Substitutions in a minibinder designed against DinB

The target was the damage-inducible protein DinB.

Target sequence: MKSFFQNSFEYTHHCNQQVIDTLIGHPVLFKGKISVLTSHTLNAHHIWNHRILGALPTFSVWQELGLKQLKTINTENFEKSIHILHQIQLNENISYTNSKGQAYTNSVVDILFHIINHSTYHRGQLISLLKEKGLPPLITDYIFYKR

Starting binder sequence: GFYDEADEEEDAKEIAQYKTIEALKDLREDLIEKLIFLIEAYVENIDDPEQARGLLIEIVRTIRKIIKVSKKIAQ

Structure prediction before any mutation:
Amino acid sequence: MKSFFQNSFEYTHHCNQQVIDTLIGHPVLFKGKISVLTSHTLNAHHIWNHRILGALPTFSVWQELGLKQLKTINTENFEKSIHILHQIQLNENISYTNSKGQAYTNSVVDILFHIINHSTYHRGQLISLLKEKGLPPLITDYIFYKR
Amino acid sequence: GFYDEADEEEDAKEIAQYKTIEALKDLREDLIEKLIFLIEAYVENIDDPEQARGLLIEIVRTIRKIIKVSKKIAQ
């Protein structure tokens, strides 16, 4: 189970970095839907890591990030998820509250999968938007990463 | 917060990089596209208070930026 998540976070970091590198090479594209979805993907990962660790996040979920911040945040997200994976039991329950003060509880394993699944979902949207802008489609199929 | 002095400084710095009226009009159109997307996402997430609050903050920030760009175009 932990080795599966290790591979999955390595894949997620790698593919997110491909999108980020594309945007660094084409900075005029980092606007509108593309900037919002790129920022949201990284912010959601950051927030879930902090909820597991019991720490206060420093970014809000829909906050727009700067293009120059993206690589650092992607790397920090990965490093914190790997730290969580090695330090916290996957069956441990995490309690947190939403902005209305409503309490929720989820297992670490479900939160880690949500991070991976949510990142993959929005990366699909981003790849499609970049293709619409005339760029070659990024190849991010997981099986190609494992070759 | 919704919009503070640091946010205003960052917006002013970004807007200053646009040297022509055409470039400012292009920026405004991109901001309007962003605003429409944020409003649609807000409606889709209205029952999730954390998502809705985050989206509303970005909606307000985007509107303020559109106003600032529009005032500069009018000069």
């Amino acid at each position: 189970m932990k080795s599966f998540f290790q591979n999955s976070f390595e894949y997620t970091h790698h593919c997110n970095q491909q999108v980020i590198d594309t945007l660094i090479g084409h900075p005029v594209l980092f606007k509108g839907k593309i900037s919002v979805l790129t920022s949201h993907t990284l912010n959601a990962h950051h927030i879930w890591n902090h909820r597991i660790l019991g720490a206060l996040p420093t970014f809000s979920v829909w906050q727009e990030l700067g293009l120059k911040q993206l690589k650092t945040i992607n790397t920090e997200n990965f490093e914190k998820s790997i730290h969580i994976l090695h330090q916290i039991q996957l069956n441990e329950n995490i309690s947190y509250t939403n902005s209305k003060g409503q309490a929720y509880t989820n297992s670490v394993v479900d939160i880690l999968f949500h991070i991976i699944n949510h990142s993959t979902y929005h990366r699909g949207q981003l790849i499609s938007l970049l293709k619409e802008k005339g760029l070659p489609p990024l190849i991010t199929d997981y099986i190609f990463y494992k070759r | 917060g919704f919009y503070d002095e640091a946010d205003e400084e960052e917006d002013a710095k970004e807007i200053a990089q646009y040297k022509t009226i055409e470039a400012l009009k292009d920026l405004r159109e991109d901001l309007i596209e962003k605003l429409i997307f944020l409003i649609e996402a807000y409606v889709e997430n209205i029952d999730d208070p954390e998502q809705a609050r985050g989206l509303l903050i970005e909606i307000v920030r985007t509107i303020r930026k559109i106003i600032k760009v529009s005032k500069k175009i009018a000069q």

All structures and effects described here came from computational predictions evaluated at the binding interface, and none was measured.

The first step combined L38A and L55R in the starting design, which served as the template. Binder Leu38, in helix 2, had packed against target Val36, and binder Leu55, in helix 3, against target Trp62. The variant was predicted to bind less strongly and was discarded. It could not be placed reliably on the target, perhaps because two hydrophobic contacts had been disturbed at once.

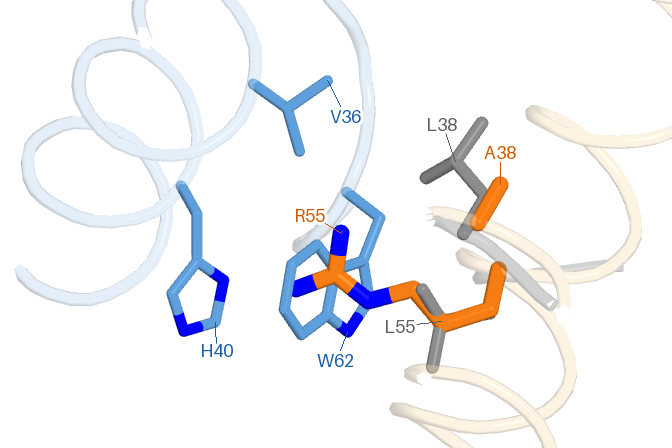
L38A and L55R overlaid on the template's pose near target Val36, His40 and Trp62, with old side chains in gray, new ones in orange and target residues in blue. In every panel, a dashed line is a polar contact in that particular model; only those that persist from model to model count as bonds in the text.

The second step replaced the same leucines with L38P and L55Y. Predicted binding was weaker, and the template stood. The binding position was again uncertain. Proline tends to break helices, although its effect could not be separated from that of the tyrosine.

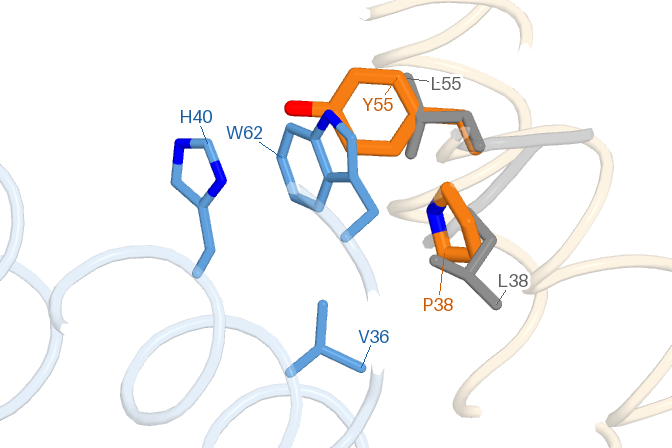
L38P and L55Y overlaid on the template's pose near target Val36, His40 and Trp62.

The third step made L38Y alone, at the contact with target Val36. This variant was expected to show stronger binding and became the template. Tyr38 still packed on Val36, while binder Asp30 exchanged its salt bridge to target Lys31 for a hydrogen bond to the backbone of target Gly32. Binder Glu33 and Lys34 gained contacts with Gly32 and Lys31, respectively, although binder Glu58 lost target Gln63. The larger ring may have seated helix 2 better against this target loop.

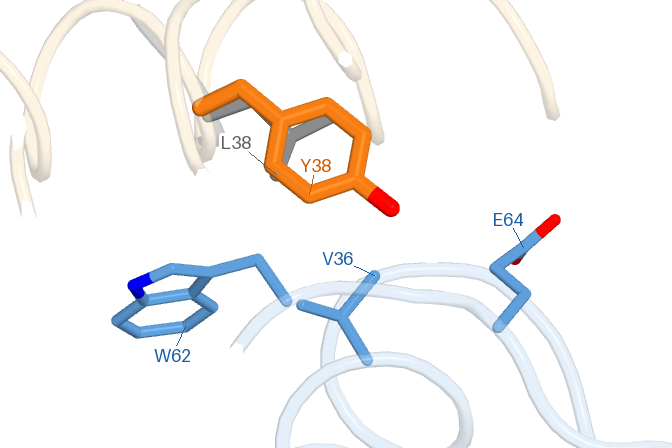
L38Y with target Val36, Trp62 and Glu64.

Next came D30F and A41M, both in helix 2. Binder Asp30 had touched target Lys31 and Gly32, whereas Ala41 had no steady partner. In the prediction, this binder fell far below the template and was dropped. Met41 reached target Trp62, which binder Phe37 no longer touched. Phe30 kept Lys31 but could not supply the hydrogen bond, and binder Glu33 and Lys34 lost their new loop contacts. A loosened hold on the loop was a plausible cause, though neither substitution was tested alone.

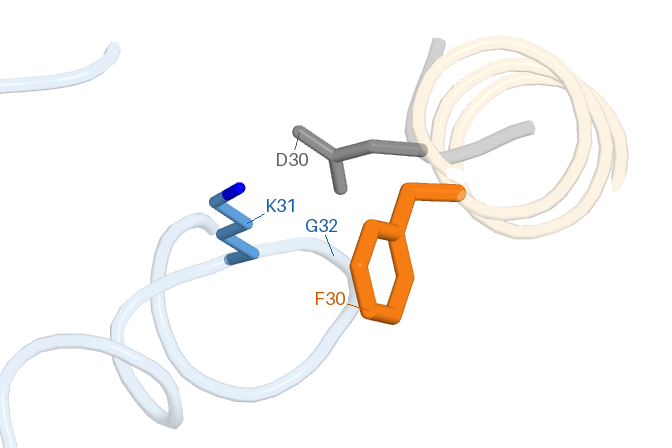
D30F with target Lys31 and Gly32.

The fifth step, R53H, changed a helix 3 residue that only grazed target Ser99. It was computed to be affinity-neutral and was not adopted. His53 made equally little contact. Binder Pro49 lost its packing on target Asn98 and its backbone hydrogen bond to Ser99, suggesting that these contributed little.

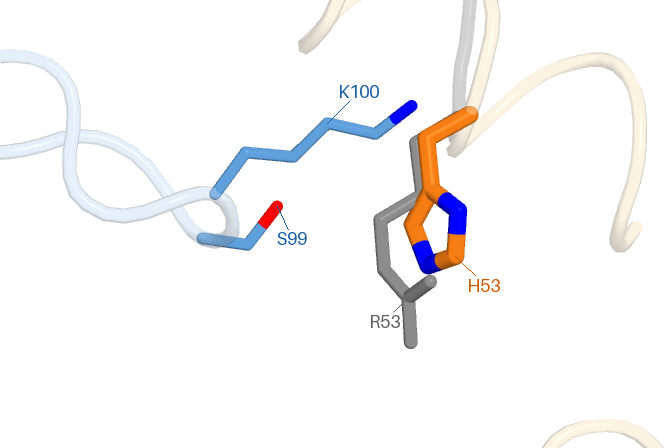
R53H with target Ser99 and Lys100.

The sixth step was D30E, at the aspartate that contacted target Lys31 and Gly32. The variant was predicted to bind much less strongly and was rejected. Glu30 preserved both interactions, yet binder Glu33 and Lys34 again lost their contacts with Gly32 and Lys31. Since both replacements tried here were larger than aspartate, a short side chain may have been needed to let the helix approach the loop.

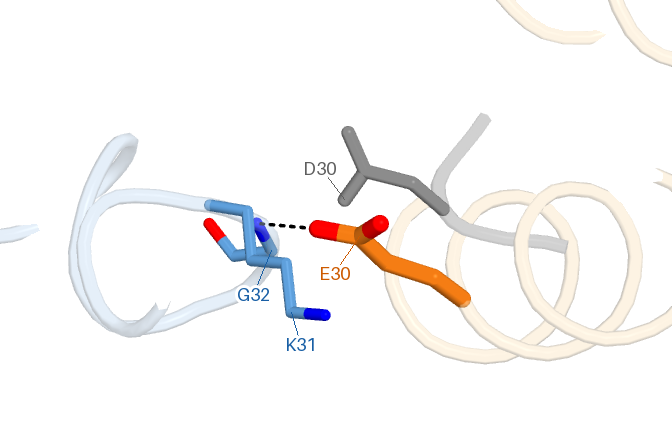
D30E with target Lys31 and Gly32.

Three helix 3 substitutions followed: G54A, L55R and E58K. Binder Gly54 had lightly touched target Val61 and Trp62, and Leu55 and Glu58 had both packed on Trp62. Modelled binding was far weaker, so the template was kept. No dependable binding position emerged. Added bulk and positive charge around the tryptophan may have interfered, but no single substitution could be blamed.

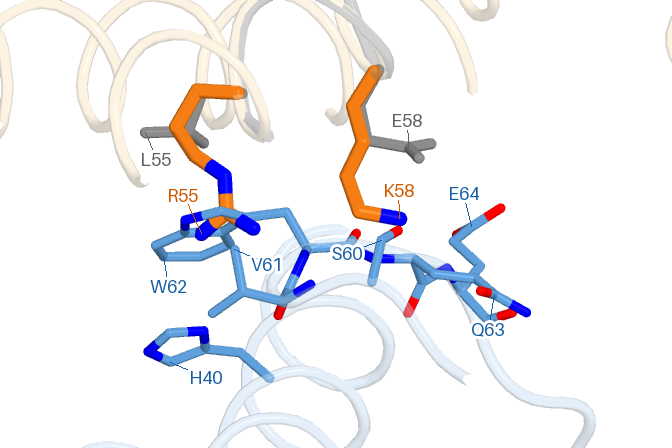
L55R and E58K overlaid on the template's pose near target His40, Val61, Trp62 and Glu64.

The eighth step, A41L, enlarged a helix 2 residue that lacked steady target contact. The variant was expected to bind more strongly than the template and replaced it. Leu41 packed on target Trp62, while binder Phe37 gave up that contact. Leucine suits helices and probably covered the hydrophobic indole ring in a way that alanine was too short to do.

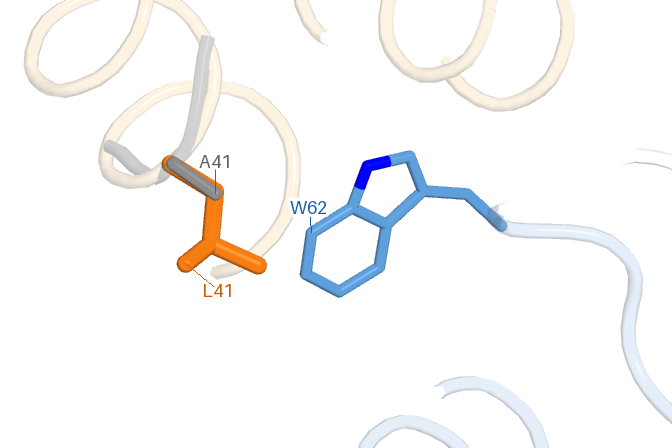
A41L with target Trp62.

The ninth step paired R53H, at the marginal contact with target Ser99, with E58M, where glutamate had packed on target Trp62. This binder was predicted to outbind the template, and both substitutions were carried forward. Met58 packed on Trp62 and target Glu64, while His53 remained peripheral. Contacts from binder Lys34 to target Lys31 and from binder Pro49 to target Asn98 disappeared. Because R53H alone had seemed neutral, methionine was the likelier source of the gain, offering a nonpolar surface to the ring and removing a negative charge near Glu64.

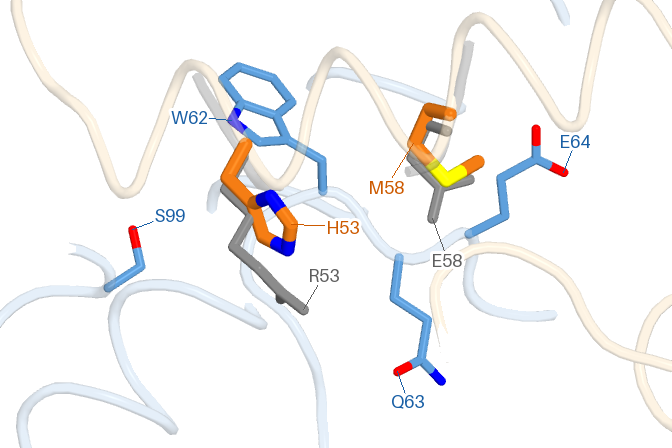
E58M and R53H with target Trp62, Gln63, Glu64 and Ser99.

The tenth step introduced E8A and Q17E in helix 1 and I39K in helix 2, all at positions without steady target contact. Together they were computed to enhance affinity, and the variant became the template. The new residues made no steady contact either, so the interface did not explain the gain.

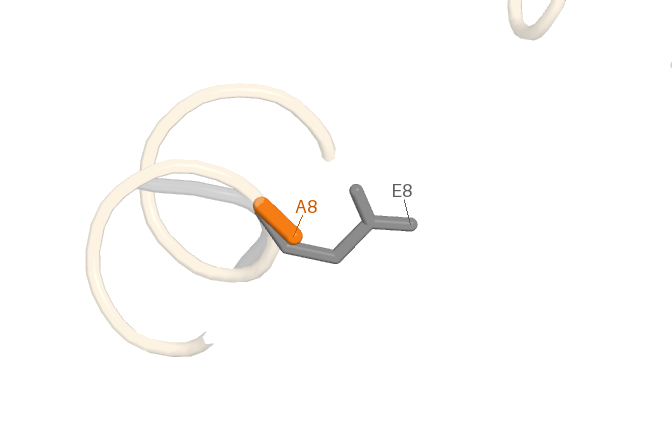
E8A, with no target residue near enough to be drawn.

Next were Y38N, L41I and M58F. In this template, binder Tyr38 packed on target Val36 and also hydrogen-bonded to target Glu64, Leu41 packed on target Trp62, and Met58 touched Trp62 and Glu64. The variant was expected to bind far less strongly and was set aside. Its placement was unreliable. Reshaping three packing residues may have spoiled the fit, but their individual effects were unknown.

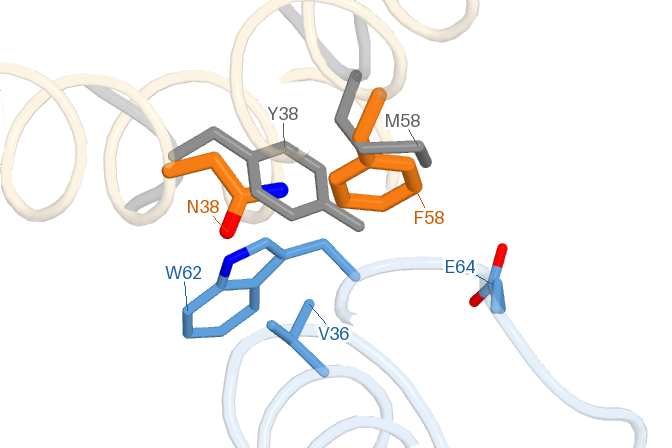
Y38N and M58F overlaid on the template's pose near target Val36, Trp62 and Glu64.

The twelfth step made L55R alone, where binder Leu55 packed on target Trp62. Predicted binding was much weaker, and leucine was retained. Arg55 still touched the ring, but binder Gln51 lost its hydrogen bond to Trp62. The long, charged side chain probably fitted less well than a compact hydrophobic one, which may also have contributed to the results of the first and seventh steps.

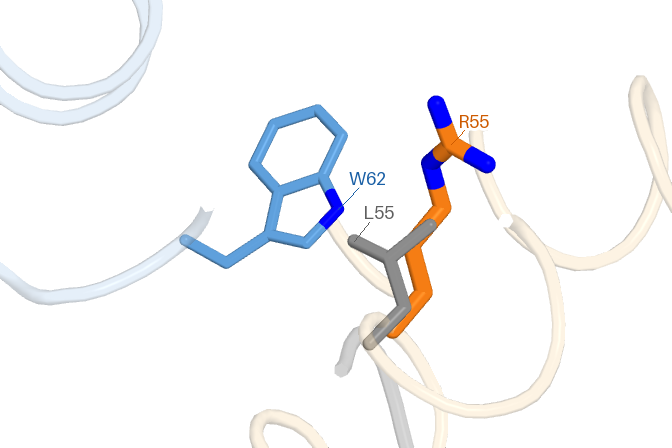
L55R with target Trp62.

The thirteenth step, P49Y, replaced the helix 3 proline that packed on target Lys100. The variant was expected to bind on par with the template and was not adopted. Tyr49 touched the same lysine, and its larger ring apparently found nothing further to engage.

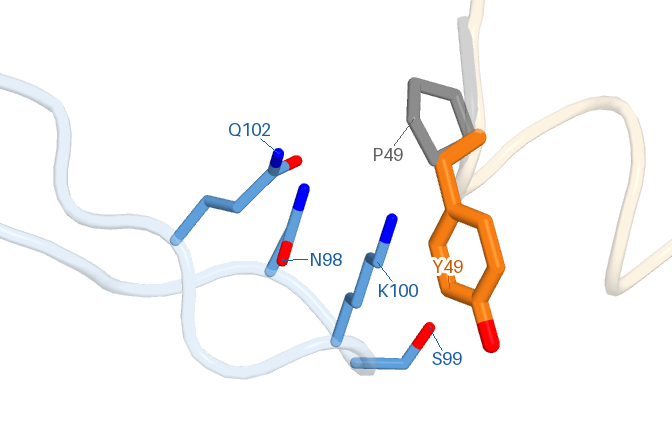
P49Y with target Asn98, Ser99, Lys100 and Gln102.

H53Q then altered the binder histidine that brushed target Ser99. In the prediction, this binder roughly matched the template, which stayed in place. Gln53 formed a hydrogen bond to Ser99. At the edge of an interface, such a bond may merely replace one with water.

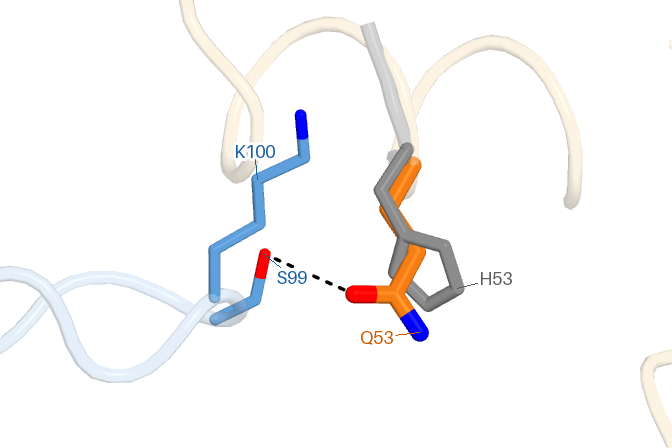
H53Q with target Ser99 and Lys100.

The fifteenth step was F37W in helix 2, where binder Phe37 packed on target Lys33, Val36 and Leu37. It was computed to reduce affinity and was rejected. Trp37 kept all three partners, and binder Lys34 gained a hydrogen bond to target Ser35, but binder Glu33 lost target Gly32. The bulkier ring may have shifted a helix that was already well fitted.

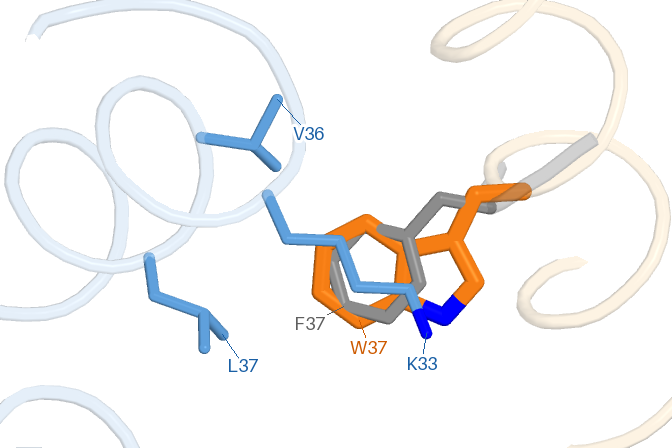
F37W with target Lys33, Val36 and Leu37.

The sixteenth step, K34E, reversed the charge of a helix 2 lysine that packed on target Gly32, Val36 and Glu64 and formed a salt bridge with Glu64. The variant was predicted to bind much less strongly and was discarded. Glu34 hydrogen-bonded to the Gly32 backbone but lost Val36 and lay near the like charge of Glu64. Binder Asp30 regained its salt bridge to target Lys31, while both it and binder Glu33 lost Gly32. Replacing attraction with repulsion was the likely cause.

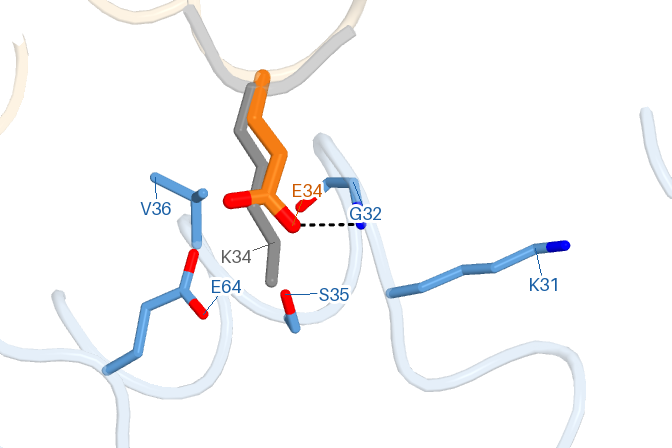
K34E with target Lys31, Gly32, Ser35, Val36 and Glu64.

Y38E came next, at the binder tyrosine that contacted target Val36 and Glu64. Modelled binding was far weaker, and tyrosine was kept. Glu38 lost both interactions and brought a negative charge close to Glu64. Binder Met58 reached Val36 and binder Asp30 formed a salt bridge to target Lys31, but the contacts of Asp30 and binder Glu33 with target Gly32 disappeared. Lost packing and repulsion probably acted together.

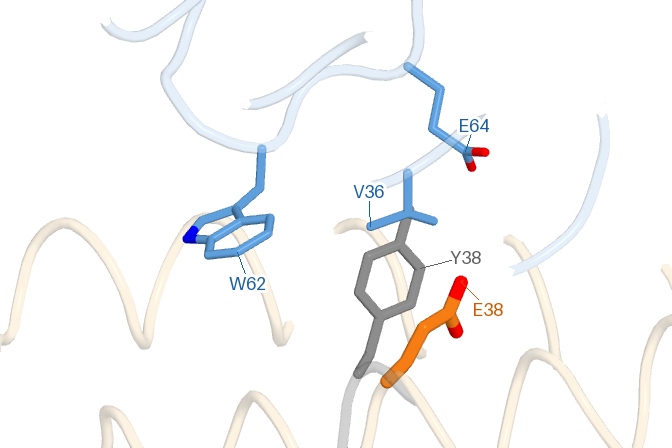
Y38E with target Val36, Trp62 and Glu64.

The eighteenth step, H53R, restored the original residue at the faint contact with target Ser99. The variant was expected to bind about as well as the template, which was retained. Arg53 hardly touched Ser99 either, supporting the inference that E58M had supplied the gain in the ninth step.

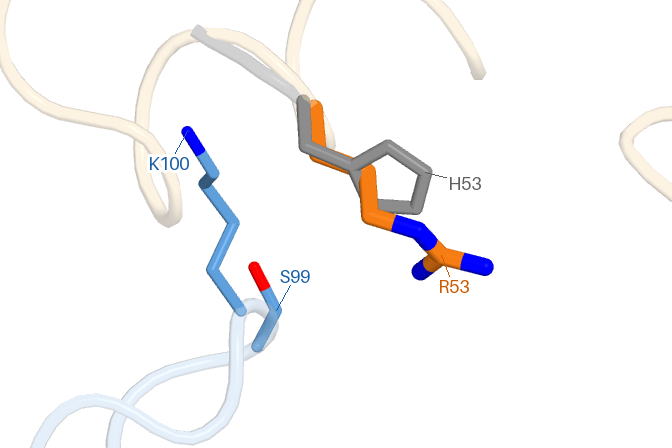
H53R with target Ser99 and Lys100.

The nineteenth step, K34I, replaced the binder lysine that paired with target Glu64 and packed on target Gly32 and Val36. This binder was predicted to underperform the template by a wide margin and was dropped. Ile34 kept Gly32 and Val36 but lost Glu64. Binder Asp30 and Glu33 also lost their contacts with the target loop. Since even an uncharged replacement fared badly, the salt bridge itself appeared to matter.

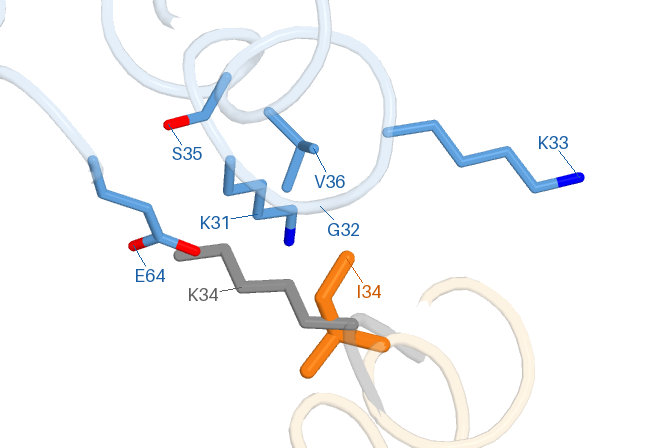
K34I with target Lys31, Gly32, Lys33, Ser35, Val36 and Glu64.

The best design was therefore the template from the tenth step, carrying E8A, Q17E, L38Y, I39K, A41L, R53H and E58M. It had a confidently modelled interface and was predicted to bind far better than the starting design.

Final binder sequence: GFYDEADAEEDAKEIAEYKTIEALKDLREDLIEKLIFYKELYVENIDDPEQAHGLLIMIVRTIRKIIKVSKKIAQ

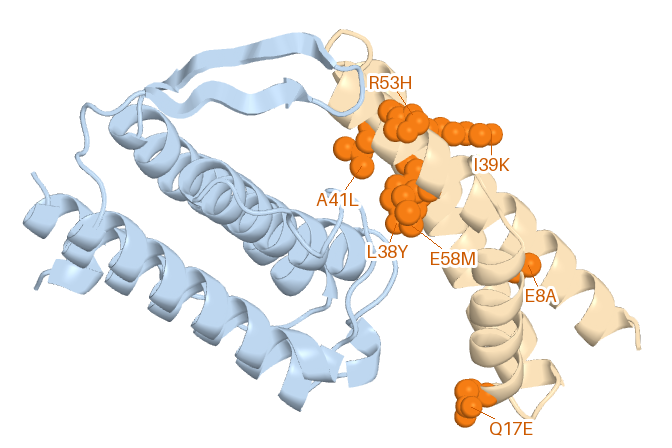
The final complex, with the target in pale blue, the binder in pale orange and side chains that differ from the start as orange spheres.

Overall, the predictions favored nonpolar packing around target Trp62, supplied by binder Leu41, Leu55 and Met58, with a hydrogen bond from Gln51. At target Val36 they favored the aromatic rings of binder Phe37 and Tyr38. Target Glu64 was best met by the positive charge of binder Lys34 and the hydroxyl of Tyr38, and the target loop at Lys31 and Gly32 by the short, polar side chain of binder Asp30. Salt bridges from binder Glu50 to target Arg51 and from binder Lys65 to Glu64 were also present but untested. Binder positions 49 and 53 tolerated the replacements tried, without benefit. The predictions argued against a larger residue at binder position 30, tryptophan at 37, arginine at 55, loss of the lysine at 34, and negative charge facing target Glu64.